# Side-chain swaps in a nanobody against a DUF2835 family protein

The target, a gammaproteobacterial DUF2835 family protein or one domain of it: MSQARQFEIDIQISAAEWEKIYRGYYPYVKCYSTTGTRIWLPVKHLRPYVQHDGVHGRFQLHLSESNQFLSIARI

The starting binder, a 125-residue nanobody: QVQLVESGGGSVQAGGSLRLSCAASGTEGSIIRYGWFRQAPGKEREGVAALFIGSSNTYYADSVKGRFTVSLDNAKNTVYLQMNSLKPEDTALYYCAASPVVVRDEFGEKFFKYWGQGTQVTVSA

Predicted starting complex, target first:
């Protein structure tokens, strides 16, 4: 039985930067896990966490063994 | 739902060129990397080329480096594989594949969630 891959990621995106990413050709973010792993994630998965000042916080990201998105939640 | 449809395969003589196309639909901005894979008769499927959308980061297998070029037309949501100086060894079923999330530069068949049904390329001596 394969295990889901888990990452803790810190996201700090200002409102201005969020709008640039969301309206761009390539709507994804480059982020780093707390262990330094580089992850490229479509911004649609962060959309529920958008506030007036952008997207900020620490999140738990779950991926399958083949890097399919499973879930994300603020922690 | 993401769908990938390859086209542009066919038969050519050695030394010739072909351009494969992969029309992507249903992506909704969820795809970050495209790849081309191929499977020759009796062999395992192998990676040929890949690109990261929005960057110059590309991958080519050593056997095709300098001869094949992968590219993306973002307005048409279409990935191309330009194949020059074709050899009989390039004969295979060519597949387009897509990755919705990328971790580091991990590459390999298992990291591509979406696949086309393939287009045949046959190179005669």
């Amino acid at each position: 039985m394969s295990q889901a891959r888990q990452f803790e990621i810190d996201i700090q995106i200002s409102a201005a930067e969020w709008e640039k990413i969301y309206r761009g050709y390539y709507p994804y973010v480059k982020c780093y896990s707390t262990t330094g792993t580089r992850i490229w994630l479509p911004v649609k998965h962060l959309r529920p966490y958008v506030q007036h000042d952008g997207v900020h916080g620490r999140f738990q990201l779950h991926l399958s063994e083949s890097n399919q998105f499973l879930s994300i939640a603020r922690i | 739902q993401v769908q990938l449809v390859e086209s542009g395969g066919g038969s050519v003589q050695a030394g010739g060129s072909l351009r494969l196309s992969c029309a992507a639909s249903g992506t909704e901005g969820s795809i970050i990397r495209y790849g081309w894979f191929r499977q020759a008769p009796g062999k395992e499927r192998e990676g040929v080329a890949a690109l990261f959308i929005g960057s110059s980061n590309t991958y080519y297998a050593d056997s095709v480096k300098g001869r094949f070029t992968v590219s993306l037309d973002n307005a048409k949501n279409t990935v191309y594989l330009q194949m020059n100086s074709l050899k009989p060894e390039d004969t295979a079923l060519y597949y387009c594949a897509a990755s919705p999330v990328v971790v580091r530069d991990e590459f390999g068949e298992k990291f591509f969630k979406y696949w086309g049904q393939g287009t045949q390329v046959t190179v005669s001596a």

The site centred on a target strand running through Arg38 and Trp40, which the binder's CDR3 paired with through backbone hydrogen bonds from Val102 and Arg104. CDR3 also reached target Arg5 and the loop around Asn67, while CDR1 and CDR2 covered an aromatic patch of target Tyr26, Tyr28 and Trp40. Numbering is sequential along each chain, with no antibody scheme.

All structures and binding effects here came from a prediction model, and none was measured in a laboratory. Each candidate was built on and compared with the reference, meaning the best design up to that point.

## G54Y+R104Y

Set against the starting reference, G54Y+R104Y was predicted to be an equivalent binder. Binder Tyr54 rested on target Pro27 and Tyr28, where glycine had made little contact. Binder Tyr104 kept the backbone pairing but shifted its packing from target Thr37 to Arg38 and Trp40. Lost packing at binder Ile53 and Val102 may have cancelled any benefit, and neither swap was kept.

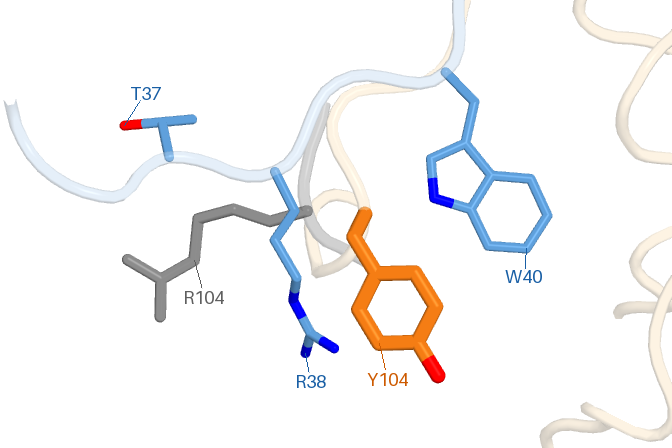
R104Y beside target Thr37, Arg38 and Trp40, with the old side chain gray, the new one orange and target residues blue. Each close-up shows one of several predicted models, with close polar atoms joined by dashes; only those that persist from model to model count as bonds in the text.

## I32Y+R104Y

With I32Y+R104Y, the complex was expected to form less readily, so the reference stood. Binder Ile32 had nestled among target Tyr28, Trp40, Leu41 and Pro42. Tyrosine may have been too bulky there, but no reliable pose emerged to show it.

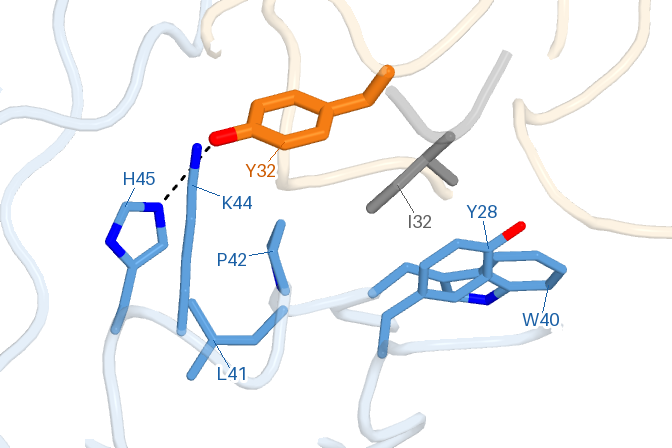
I32Y among target Tyr28, Trp40, Leu41 and Pro42.

## G29S+P100M+V102F

The predicted outcome for G29S+P100M+V102F, compared with the reference, was a loss. Binder Gly29 and Pro100 had only grazed the target, whereas Val102 had lain against target Trp40 and paired with its backbone. That made V102F a suspect, though the candidate could not be placed with confidence.

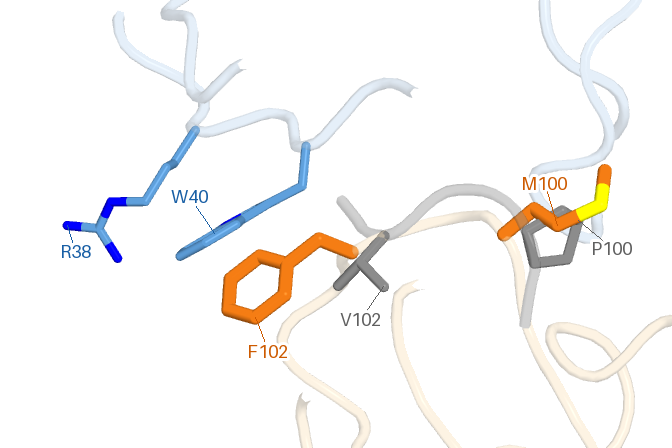
V102F and P100M, overlaid on the earlier design's pose, near target Arg38 and Trp40.

## V101I+V102F

Carrying V101I+V102F, the nanobody was modelled to bind less readily. Both swaps enlarged binder valines, which had contacted target Leu63 and Trp40 respectively. The new pose was too uncertain to interpret, but V102F had now appeared in two rejected candidates.

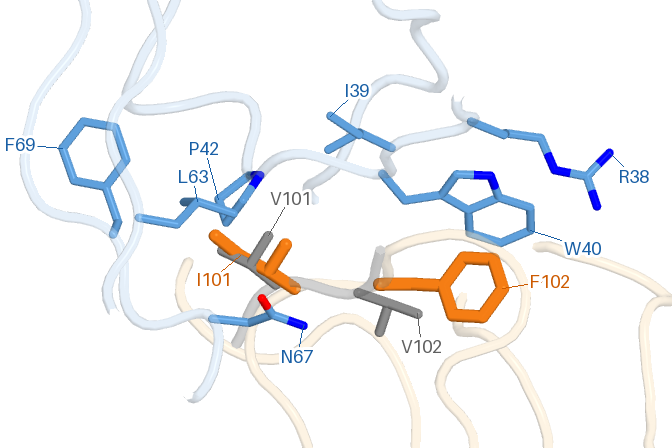
V101I and V102F with target Trp40, Pro42, Leu63 and Phe69.

## I31V+G54V

Relative to the reference, I31V+G54V made the nanobody a better predicted binder, and both swaps were carried forward. Binder Val54 packed against target Tyr26 and Trp40, plausibly covering aromatic surface that glycine could not. Binder Val31 gained a backbone hydrogen bond to target Tyr28, where isoleucine had made no lasting contact, while binder Ile53 lost its own. Either swap could have driven the gain.

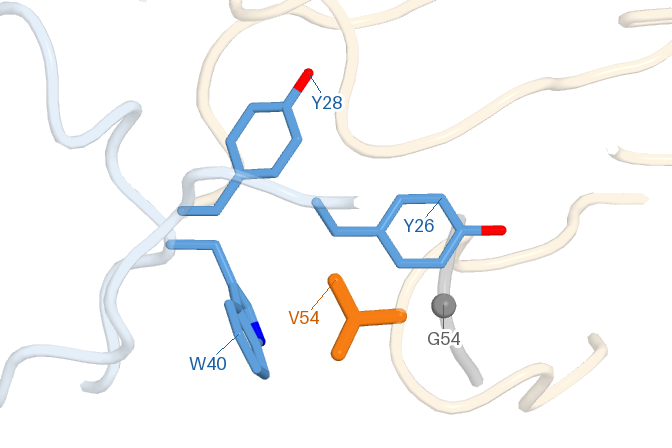
G54V beside target Tyr26, Tyr28 and Trp40.

## F52L+V102F+R104D

Set against the new reference, F52L+V102F+R104D was computed to be a much weaker binder. Binder Leu52 still met target Trp40, binder Phe102 lay against target Arg38 and Trp40, and binder Asp104 formed a salt bridge with that arginine. Binder Val103 came away from target Ile39, but the contacts hardly explained so large a drop.

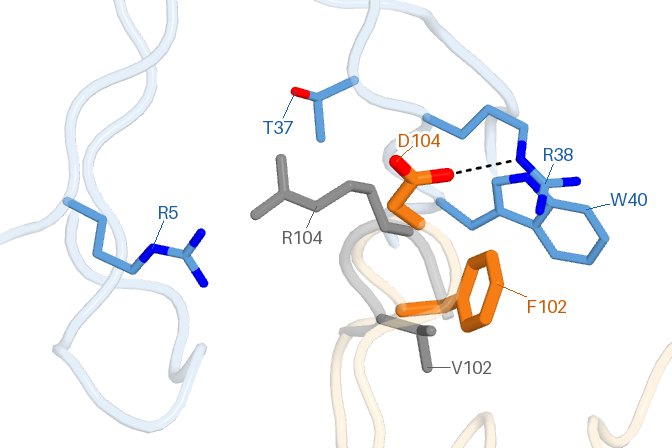
R104D and V102F with target Arg5, Thr37, Arg38 and Trp40.

## T27L+G29D+I32S

After T27L+G29D+I32S, the complex was predicted to form far less readily. Binder Ser32 only brushed target Tyr28 and Trp40, rings that isoleucine had packed against. Binder position 29 traded a backbone hydrogen bond to target Lys44 for a salt bridge, and position 27 stayed out of steady contact. The lost hydrophobic cover probably outweighed the new charge pair.

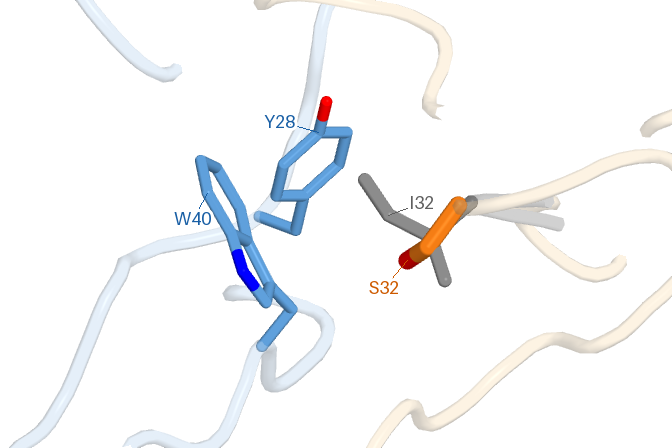
I32S beside target Tyr28 and Trp40.

## S30Q+P100M+R104D

The modelled outcome for S30Q+P100M+R104D was a gain, making this candidate the reference. Binder Asp104 preserved the packing on target Thr37 and the strand pairing, and its side chain hydrogen-bonded to the backbone of target Arg38. Removing a positive charge beside that arginine may have helped. Binder Met100 made only glancing contact, like the proline before it, and binder position 30 lost its hydrogen bond to target Lys44. No swap was tested alone.

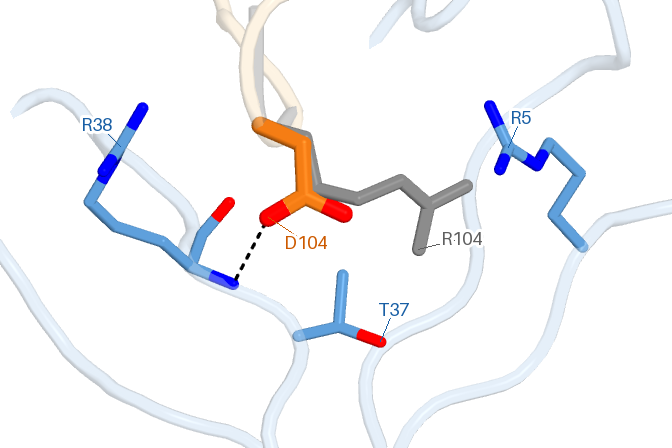
R104D near target Arg5, Thr37 and Arg38.

## I32A+D105G+E106D

Bearing I32A+D105G+E106D, the nanobody was expected to bind less readily. Binder Ala32 held on to target Tyr28 but gave up Trp40, Leu41 and Pro42. Binder Gly105 could not replace aspartate's salt bridge to target Arg38. Since binder Asp106 retained glutamate's links to target Arg5 and Asn67, the first two swaps seemed the likelier causes.

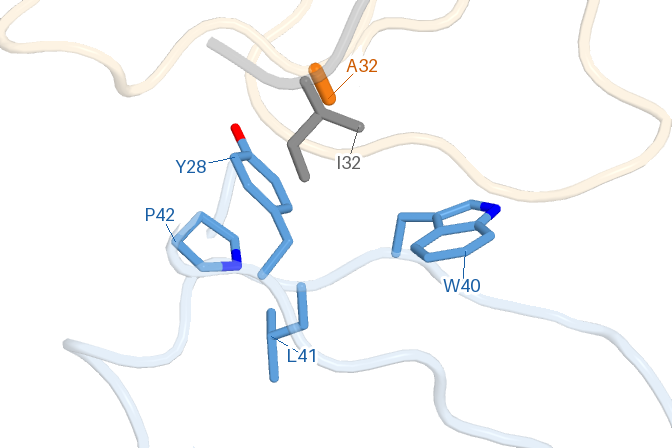
I32A among target Tyr28, Trp40, Leu41 and Pro42.

## F52M+V102F

Relative to the reference, F52M+V102F made a far poorer predicted binder. Both positions still contacted target Trp40. Nearby, target Arg38 switched its salt bridge from binder Asp105 to Asp104, which lost its packing on target Thr37 and its side-chain bond to the target backbone. The larger ring at binder position 102 may have disturbed its neighbours.

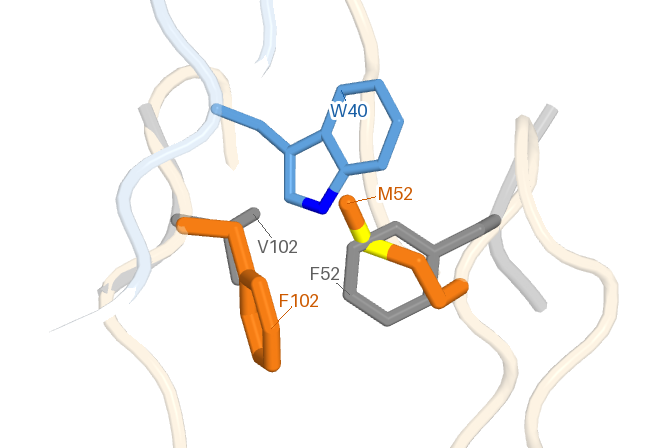
V102F and F52M around target Trp40.

## E106T+F111M

The E106T+F111M candidate was modelled as a much weaker binder than the reference. Threonine lacked the charge that had paired binder Glu106 with target Arg5, and methionine lacked the flat ring that binder Phe111 had laid on target Ser66 and Asn67. Without a trustworthy pose, either explanation remained possible.

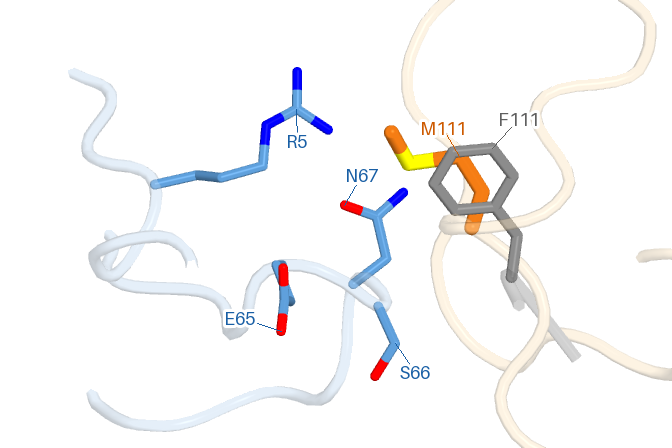
F111M near target Arg5, Glu65, Ser66 and Asn67.

## S55N+V103A+D105A

With S55N+V103A+D105A, the complex was expected to form far less readily. Binder Ser55 had scarcely reached target Tyr28, but the alanines trimmed side chains that had packed on target Asn67 and paired with target Arg38. Those truncations seemed more likely to matter, although the new geometry was unresolved.

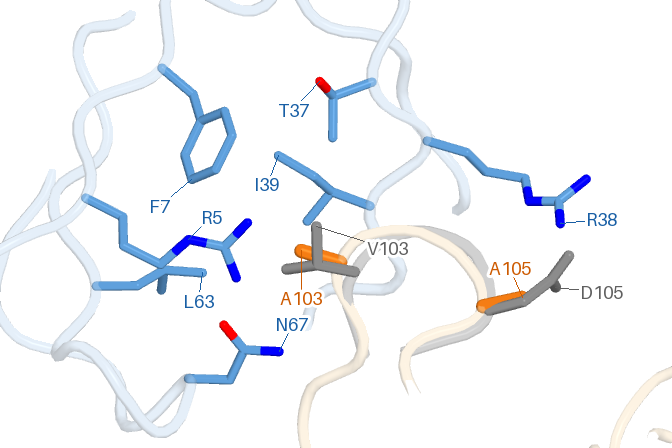
V103A and D105A with target Phe7, Arg38, Ile39 and Asn67.

## G29S+I32L

The computed outcome for G29S+I32L, against the reference, was a loss. Binder Leu32 kept target Tyr28 and Trp40 but missed Leu41 and Pro42, while binder Ser29 lost glycine's faint contacts. Leucine matches isoleucine in size, so branching may have mattered as well as hydrophobicity.

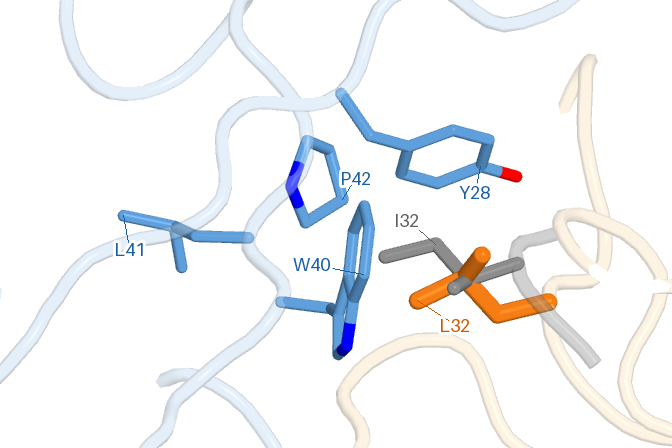
I32L among target Tyr28, Trp40, Leu41 and Pro42.

## Y59H+D104T+E106D

Carrying Y59H+D104T+E106D, the nanobody was predicted to bind much less readily. Binder Tyr59 had made no consistent contact. The other swaps removed a negative charge beside target Arg38 and shortened the acid reaching target Arg5. Weaker pairing with these arginines was plausible, but there was no dependable pose to check.

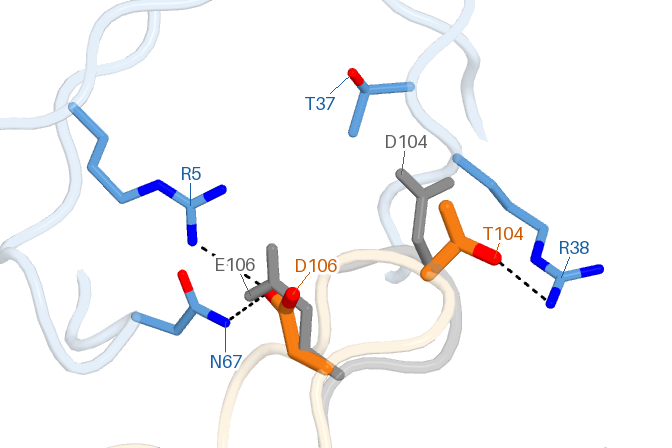
D104T and E106D with target Arg5, Thr37, Arg38 and Asn67.

## V101I+V102F+K113A

Relative to the reference, V101I+V102F+K113A gave a poorer modelled binder. Binder Ile101 reached beyond target Leu63 to Leu41, Pro42 and Phe69, and binder Ala113 still touched target Gln68. Binder Phe102 kept valine's contacts, but Asp104 again lost its packing on target Thr37 and its side-chain bond to the target backbone, suggesting the same disturbance as with F52M+V102F.

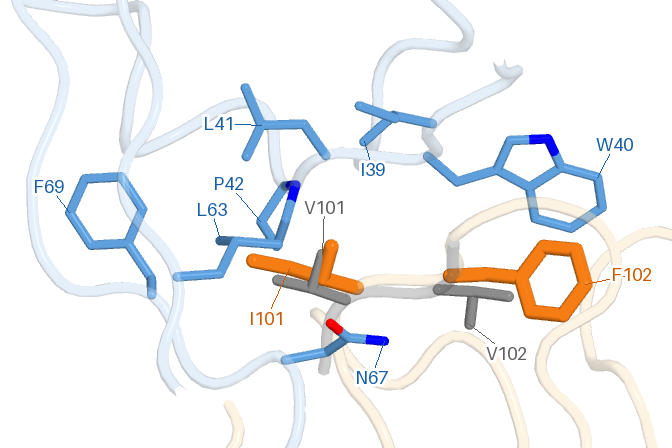
V101I and V102F with target Trp40, Leu41, Pro42, Leu63 and Phe69.

## D105A+E106S

Set against the reference, D105A+E106S was predicted to be a far weaker binder. The salt bridges to target Arg38 and Arg5 both vanished, although binder Ser106 still hydrogen-bonded to target Asn67. A neutral polar contact apparently could not stand in for the two charges.

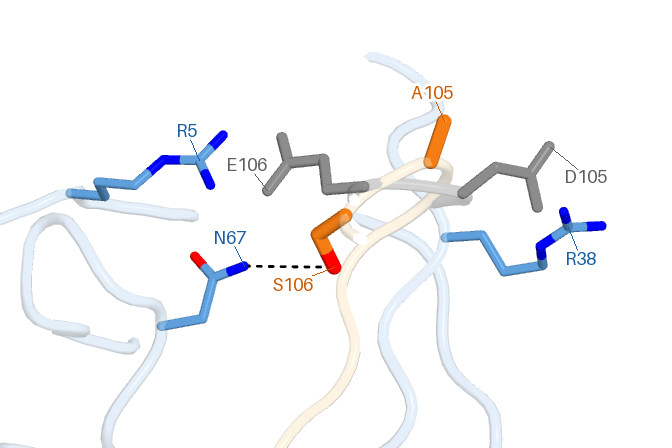
E106S and D105A beside target Arg5, Arg38 and Asn67.

## F52L+V101I

With F52L+V101I, the complex was expected to form more readily, and both swaps were kept. Binder Ile101 added target Pro42 and Phe69 to valine's contact with Leu63, probably filling that hydrophobic patch better. Binder Leu52 preserved the packing on target Trp40. Elsewhere, binder Gln30 and Met100 gained backbone hydrogen bonds to target Tyr28, which binder Val54 no longer packed against. Both swaps had previously lost only in the company of V102F.

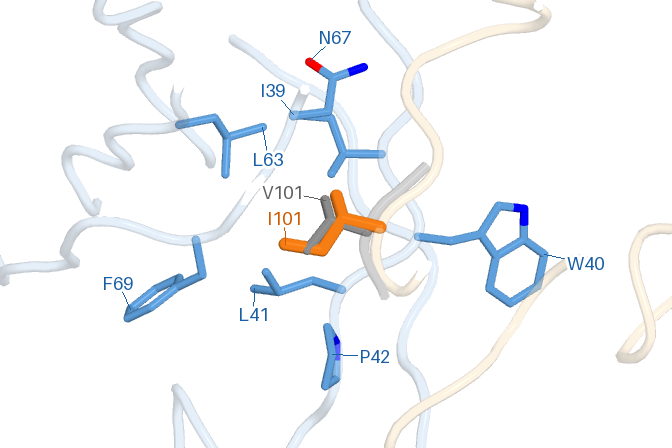
V101I with target Pro42, Leu63, Phe69 and their neighbours.

## The resulting design and what this target wants

The best design combined S30Q+I31V+F52L+G54V+P100M+V101I+R104D. It was predicted to bind far better than the start, with a confidently modelled interface.

Its sequence: QVQLVESGGGSVQAGGSLRLSCAASGTEGQVIRYGWFRQAPGKEREGVAALLIVSSNTYYADSVKGRFTVSLDNAKNTVYLQMNSLKPEDTALYYCAASMIVVDDEFGEKFFKYWGQGTQVTVSA

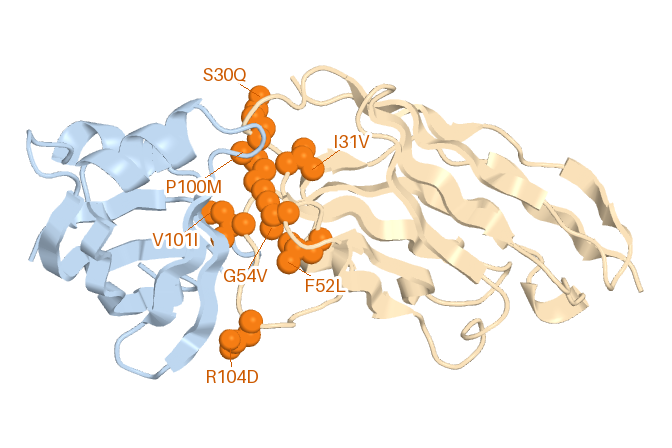
The whole final complex, with the target pale blue, the binder pale orange and side chains that differ from the start as orange spheres.

The predictions favored a CDR3 whose positions 102 and 104 paired with the backbone of target Trp40 and Arg38. They also favored an acidic run of binder Asp104, Asp105 and Glu106 facing target Arg38 and Arg5. Every candidate that neutralised or shortened one of those acids fared worse.

Around that strand, the predictions favored medium-sized aliphatic side chains: binder Ile32, Leu52 and Val54 on the target's aromatic patch, and binder Ile101 against target Pro42, Leu63 and Phe69. Binder Val103 and Phe111 stayed against target Asn67, though each was challenged only once.

The swaps to avoid appeared to be phenylalanine at binder position 102, loss of the acids, and replacement of binder Ile32, even by leucine. Because swaps always came in groups, these preferences were inferred from recurring patterns, and an added contact or salt bridge did not by itself guarantee better predicted binding.